Q: The target is an exonuclease domain-containing protein from an unclassified Mesorhizobium, possibly just one domain of it.

Target sequence: MKYLILDTETSDLPDYSAPADDPAQPYLAEFAGYCVEEIADTGEFIVGDPYEFLVKPDGWEMKPGATAINGLTTQFLTENGKDIGELLHWYTLTVQAGYTVAAYNSRHDCKVLRGALRRAGMDDLFAQTANTCLMRACQKREAGVIKASGKGGWPSLADACRSFDLPVETGTHRAITGAHGALGVFLTLHKRGLLLPGDVHYAKEKPQPDRQAALPGMDF

Starting minibinder: MRRRRTRFIYGLRRDPNGEWVAFLRVIDPNGGETELSFSSSSSSSSSSSSSSSSSRRRRIRRYLASSGFRFSSSSDSSEEERLFYILYLLIRL

In silico complex, binder last:
């Protein structure tokens, strides 16, 4: 089995009721991911080096509320980021190579990535992206995750990490920090046999209408 | 601009007794490969001093040095902490 354990940072919060490429949707600002492979024949379980990507803004800017959480400013992204096309190409190849996306609330990260793909005029991979939500797995009673609120709602990544005796982030939340937390939660759930099956059925969003086919060369 | 850099592979495999073994594999820029292995469990059969966090970090640092790897000065401590974190996750499994 092959997994892409990922986290993203965005310019704002997504609107789950609207299409992924709606002009009001947030923009992808930062990506971090670990490719993880389980080799059935040898029993090896391999974690590669992280992939990290900082997105150079193109006609958009960070909202103050998002910057307060992730520490990313429009100026920092402009000075240090790269063209998002590089990330989107890498992500497309990884999904097409049969990696199942694993993320803490994969609905969020998958929606942000689909929005970025559609805005770039690319296939949004909706029918191809198998995903497993770590948050939904942590909601199950068997996971033993205790919510700091003590009441209903979804457990936070911090709740899961704390319940699993994993390091809990204290500070600004960058994509690599979230990817580390997600990796620890993933490995714990996998060892316990609590990882949810990865398929597109966890995505409650319907395929969005394809844009008209572009003239030759527009997909470069 | 560097085209190649030292790569790290973190893993778990079963030993001949069926126990999990965590490992760190270093691949240098020329494709040379070495490996450091640990028990994936902190079971009572391990010496507490040899399985302590400080002892493991020292052993890992010695291995990296002997493999010719050096952390870059601009990101030295954060890259090292990332490596220790991933190995901690695998060893405790």
């Amino acid at each position: 089995m092959k997994y892409l354990i990922l986290d993203t940072e965005t310019s704002d919060l997504p609107d789950y009721s609207a299409p992924a490429d709606d002009p009001a949707q947030p923009y992808l600002a930062e990506f971090a991911g670990y490719c993880v492979e389980e080799i059935a024949d040898t029993g090896e379980f391999i974690v590669g080096d992280p992939y990290e990507f900082l997105v150079k803004p193109d006609g958009w800017e960070m909202k103050p509320g998002a910057t307060a959480i992730n520490g990313l400013t429009t100026q920092f992204l402009t000075e240090n980021g790269k063209d998002i096309g590089e990330l989107l190409h890498w992500y497309t190849l990884t999904v097409q190579a049969g990696y199942t996306v694993a993320a803490y609330n994969s609905r969020h990260d998958c929606k942000v990535l689909r929005g970025a793909l559609r805005r770039a005029g690319m296939d949004d991979l909706f029918a191809q992206t198998a995903n497993t939500c770590l948050m939904r797995a942590c909601q199950k009673r068997e996971a033993g995750v205790i919510k700091a609120s003590g009441k209903g709602g979804w457990p936070s990544l911090a709740d899961a990490c704390r319940s699993f005796d994993l390091p809990v982030e204290t500070g600004t939340h960058r994509a690599i920090t979230g990817a580390h937390g997600a990796l620890g939660v993933f490995l714990t759930l996998h060892k316990r046999g609590l990882l949810l099956p990865g398929d597109v059925h966890y995505a409650k969003e319907k395929p969005q209408p394809d844009r008209q086919a572009a003239l030759p060369g527009m997909d470069f | 601009m560097r085209r190649r850099r030292t790569r790290f592979i973190y893993g778990l495999r079963r030993d001949p007794n069926g126990e999990w073994v965590a490992f760190l594999r270093v691949i240098d820029p020329n494709g040379g490969e070495t490996e450091l292995s640990f028990s994936s469990s902190s079971s009572s059969s391990s010496s507490s001093s040899s399985s302590s966090s400080s002892s493991r970090r020292r052993r890992i640092r010695r291995y990296l040095a002997s493999s010719g790897f050096r952390f870059s000065s601009s990101s030295d401590s954060s890259e090292e902490e990332r490596l220790f974190y991933i190995l901690y996750l695998l060893i405790r499994l």

A: All structures and effects on binding described here are computed predictions, not measurements.

Q: The first design makes two binder mutations, p.Phe8Tyr and p.Arg82Phe. What do the original residues touch, and what happens?

A: Phe8, on the binder's first strand, rests against the target's Asp49 and forms a backbone hydrogen bond to it. Arg82, on the second helix, contacts the target's Pro50, Ile176 and His180 and salt-bridges to Glu52. Predicted binding is weaker, with no reliable placement of the binder. Losing the charge pair may matter, but either mutation could be responsible. The starting design remains the reference.

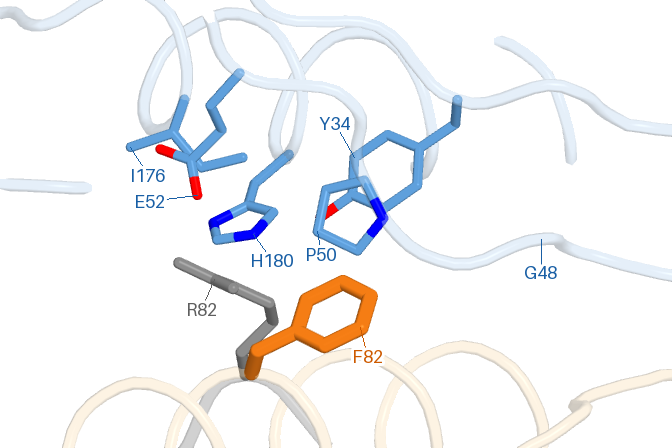
Binder mutation p.Arg82Phe near the target's Pro50, Glu52, Ile176 and His180, with the old side chain gray, the new one orange and target residues blue. Here and below, any dashes link polar atoms that lie close in one sampled model; the text counts only contacts that most of the models share.

Q: What about p.Tyr10Ala with p.Leu12Val?

A: Both positions pair backbone to backbone with a target strand, Tyr10 with Val47, which it also leans on, and Leu12 with Phe45. The modelled interface improves, making this the reference. Both pairings survive, Val12 adds contact with Phe45, and the binder's Phe23 reaches the target's Glu44 and Ile46. Smaller side chains may let the strands settle together, though neither mutation can be credited alone.

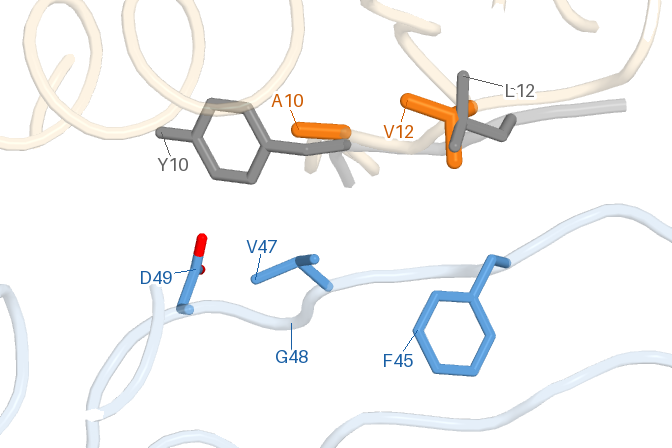
Mutations p.Tyr10Ala and p.Leu12Val beside the target's Phe45, Val47, Gly48 and Asp49.

Q: And p.Arg13Gly with p.Arg25Gly?

A: These arginines, on the binder's first and second strands, both salt-bridge to the target's Glu44. The design is a much poorer predicted binder, lacks a dependable pose and is dropped. Glycine removes both charge pairs and probably loosens the strands too.

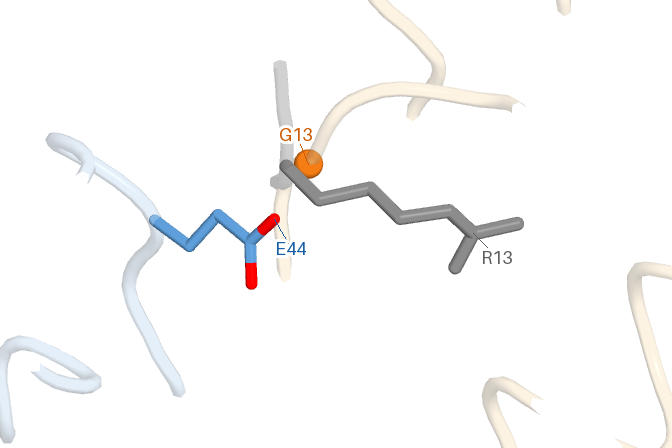
Mutation p.Arg13Gly beside the target's Glu44.

Q: What does p.Arg82Glu do?

A: In the reference, Arg82 pairs with the target's Glu52 and lies against Ile176 and His180. Predicted binding is far weaker, so arginine stays. No trustworthy complex emerges, but a negative charge facing Glu52 would plausibly be repelled.

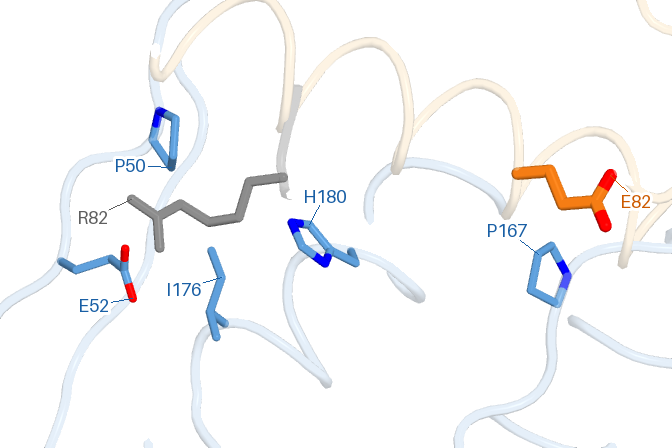
Mutation p.Arg82Glu, drawn on the reference's pose, near the target's Glu52, Ile176 and His180.

Q: How does p.Phe8Arg with p.Phe84Leu fare?

A: Phe8 sits against the target's Asp49, while Phe84, on the binder's second helix, has no regular target contact. The modelled interface deteriorates, and the pair is discarded. Arginine might seem a natural partner for aspartate, but the binder's position becomes uncertain, and the effects of the two mutations cannot be separated.

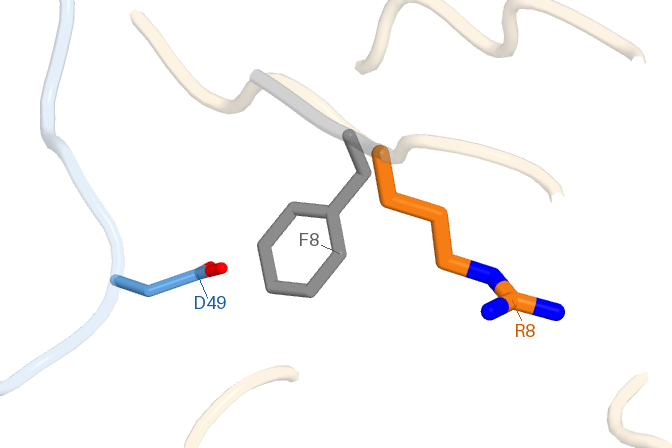
Mutation p.Phe8Arg beside the target's Asp49.

Q: What about p.Arg13Asn by itself?

A: Arg13 lies along the target's Glu44 and salt-bridges to it. This is a poorer predicted binder, with no settled pose, and the reference is unchanged. Asparagine, like glycine, is shorter and uncharged, which suggests that the position needs arginine's reach and positive charge.

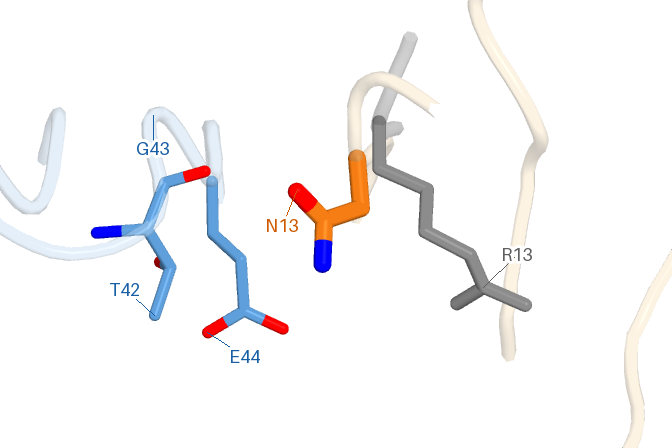
Mutation p.Arg13Asn near the target's Thr42, Gly43 and Glu44.

Q: What happens with p.Tyr85Asp?

A: Tyr85, on the second helix, presses against the target's Pro167 and His180. Predicted binding is much stronger, and this becomes the reference. Asp85 hydrogen-bonds to His180, which the binder's Ile86 now touches too. The binder's Phe8 gains backbone pairing with the target's Asp49 and contact with Pro50. Meanwhile, the binder's Arg82 loses its salt bridge to the target's Glu52, and its Leu89 leaves the target's Gly184. Replacing a bulky ring with a short hydrogen-bond acceptor probably lets the binder seat itself better.

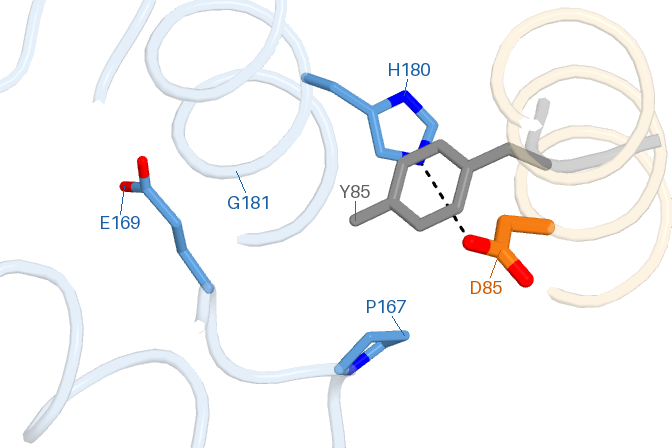
Mutation p.Tyr85Asp among the target's Pro167, Glu169, His180 and Gly181.

Q: And p.Ala10Leu?

A: Ala10 meets the target's Val47 through a backbone hydrogen bond. Predicted binding is essentially unchanged, so alanine stays. Leucine keeps that bond, which needs no particular side chain. Elsewhere, gains and losses seem to cancel: the binder's Leu89 regains the target's Gly184, for example, while its Arg13 loses the salt bridge to the target's Glu44.

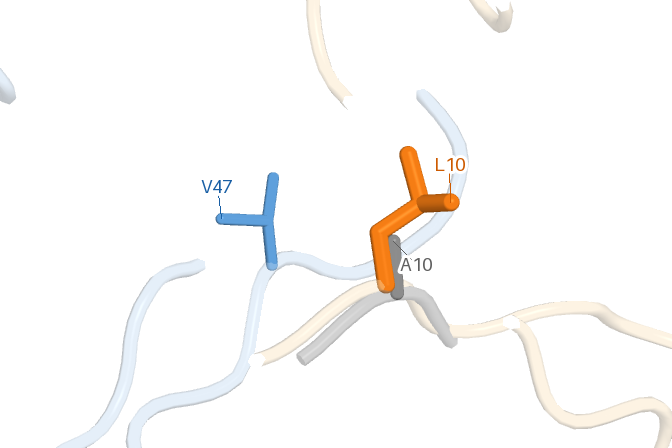
Mutation p.Ala10Leu beside the target's Val47.

Q: What comes of p.Ile9Asn with p.Leu93Ile?

A: Ile9, on the first strand, contacts the target's Ile46, and Leu93, at the binder's C-terminus, contacts the target's Lys191. The modelled interface holds level, and the reference stands. Both replacements keep those contacts, suggesting that neither site is very selective.

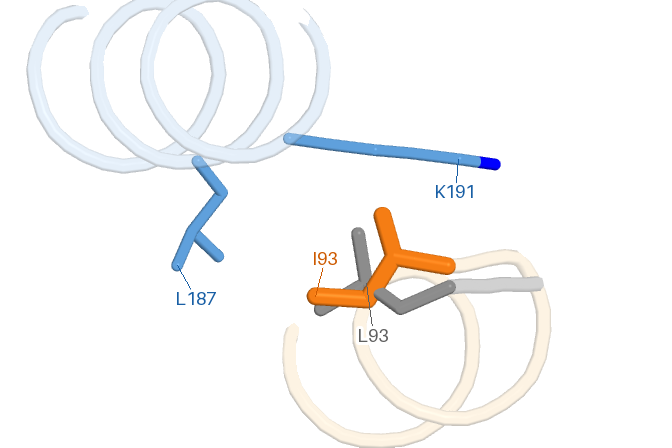
Mutation p.Leu93Ile near the target's Leu187 and Lys191.

Q: How about p.Trp20Val with p.Ser78Lys?

A: Neither Trp20, on the second strand, nor Ser78, on the second helix, consistently touches the target. The design is a better predicted binder and takes over as the reference. The new residues make no lasting contact either, but the binder's Arg5 gains a salt bridge to the target's Asp49. The effect is presumably indirect, and the contacts do not reveal which mutation produces it.

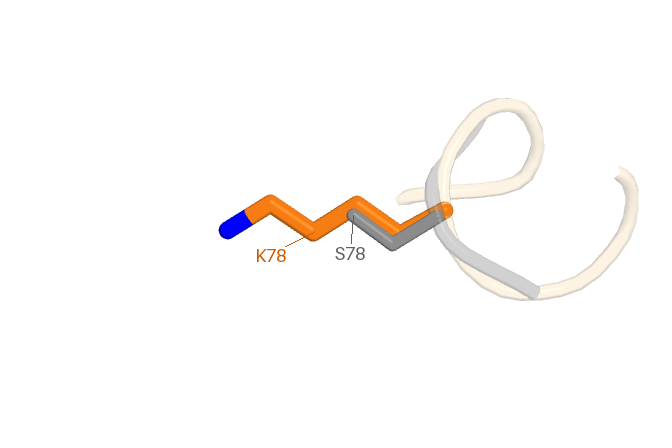
Mutation p.Ser78Lys, with no target residue close enough to draw.

Q: What do p.Ile9Gln and p.Leu93Val do together?

A: Ile9 touches the target's Ile46, and Leu93 in this reference touches Phe45 and Lys191. Predicted binding stays about the same, and neither is adopted. Gln9 still meets Ile46, although the binder's Phe23 no longer does. Val93 gives up Phe45 but keeps Lys191 and hydrogen-bonds to it through the backbone, perhaps an even trade.

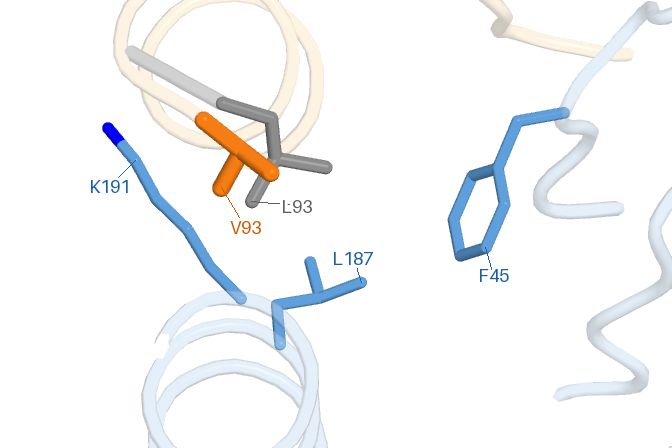
Mutation p.Leu93Val near the target's Phe45, Leu187 and Lys191.

Q: And p.Leu89Asp?

A: Leu89, on the second helix, nestles against the target's Leu166 and Leu187. The modelled interface deteriorates sharply, leaving no credible pose, so leucine is retained. Burying a charge against these nonpolar side chains is likely to be costly.

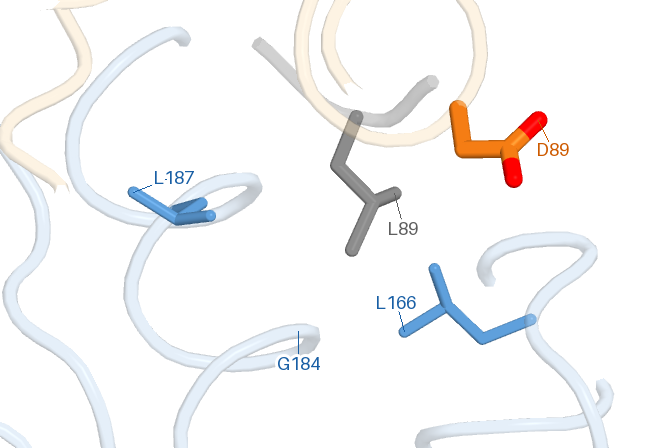
Mutation p.Leu89Asp, drawn on the reference's pose, near the target's Leu166, Gly184 and Leu187.

Q: What about p.Phe38Leu with p.Leu87Met?

A: Phe38, on the third strand, and Leu87, on the second helix, have no persistent target contacts. Predicted binding is much weaker, and the pair is rejected. The replacements also stay clear of the target, so contacts do not explain this. One or both may disturb the binder's own packing.

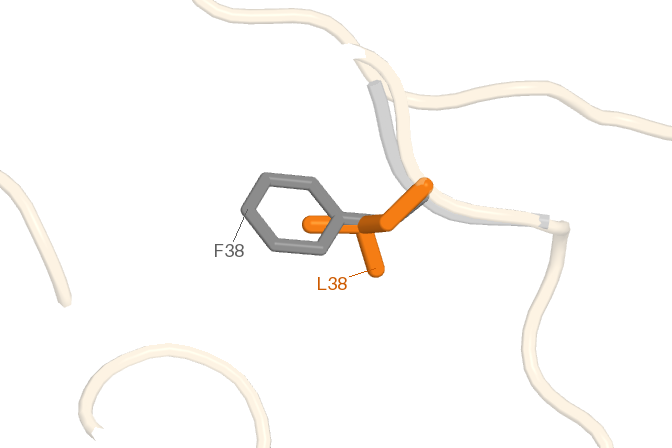
Mutation p.Phe38Leu, with no target residue close enough to draw.

Q: How does p.Tyr88Leu with p.Leu93Val compare?

A: Tyr88, on the second helix, makes no stable target contact, while Leu93 meets the target's Phe45 and Lys191. This is neither a better nor a poorer predicted binder, and the reference holds. Leu88 stays off the target and Val93 only grazes Lys191, so close packing at the terminus appears dispensable.

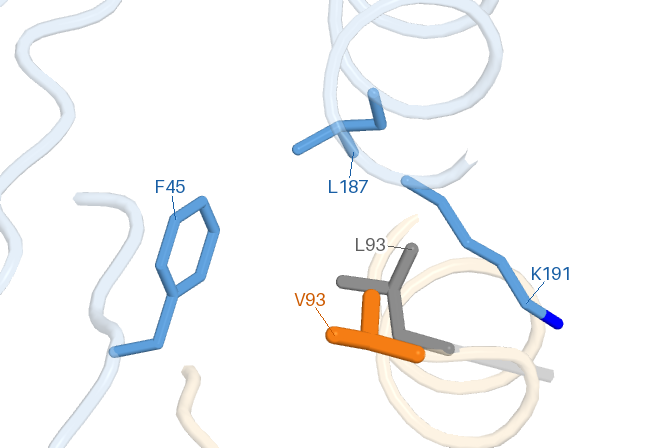
Mutation p.Leu93Val near the target's Phe45, Leu187 and Lys191.

Q: And p.Gly32Glu with p.Leu93Val?

A: Gly32, on the third strand, lies outside the interface, and Leu93 again starts against the target's Phe45 and Lys191. The modelled interface shows little change, so the reference is kept. Glu32 finds no regular partner, while Val93 touches Lys191 and forms a backbone hydrogen bond to it. Both sites seem tolerant of these replacements.

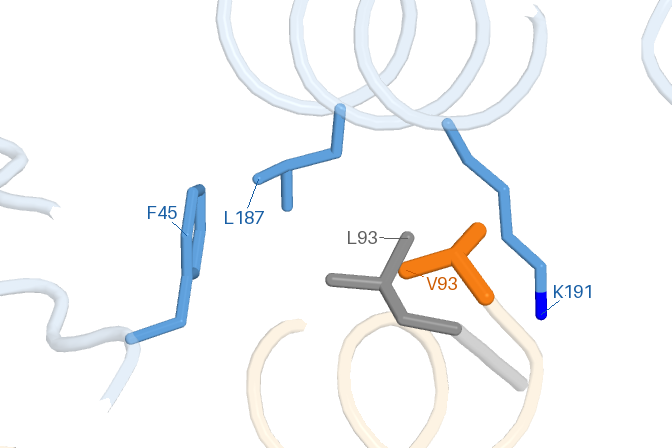
Mutation p.Leu93Val beside the target's Phe45, Leu187 and Lys191.

Q: Which design is best overall?

A: The one carrying p.Tyr10Ala, p.Leu12Val, p.Trp20Val, p.Ser78Lys and p.Tyr85Asp. It has a confidently modelled interface and far stronger predicted binding than the start.

Its sequence is: MRRRRTRFIAGVRRDPNGEVVAFLRVIDPNGGETELSFSSSSSSSSSSSSSSSSSRRRRIRRYLASSGFRFSSSSDSKEEERLFDILYLLIRL

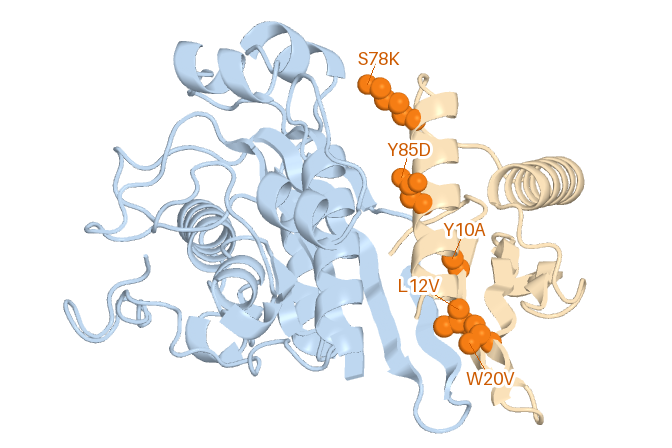
The whole final complex, with the target pale blue, the binder pale orange and side chains that differ from the start as orange spheres.

Q: What does this target want from a binder?

A: The predictions favor a strand whose backbone, at binder positions 8, 10 and 12, pairs with the target's Asp49, Val47 and Phe45. Alanine or leucine serves at 10, and valine fits at 12. Positive side chains complement the target's acidic residues, with binder Arg13 and Arg25 at Glu44 and binder Arg5 at Asp49.

They also favor a helix with hydrophobic side chains at 86, 89 and 90, covering the target's Tyr34, Phe45, Val47, Leu166, Leu183 and Leu187. Arginine suits binder position 82, against the target's Ile176 and His180. Aspartate is preferred to tyrosine at 85, although its hydrogen bond does not persist in the final model. Positions 9 and 93 accept several side chains.

The predictions argue against acidic residues at 82 or 89 and short, neutral ones at 13. They also suggest caution with Phe8, Phe38 and Leu87, though these are only changed in paired mutations.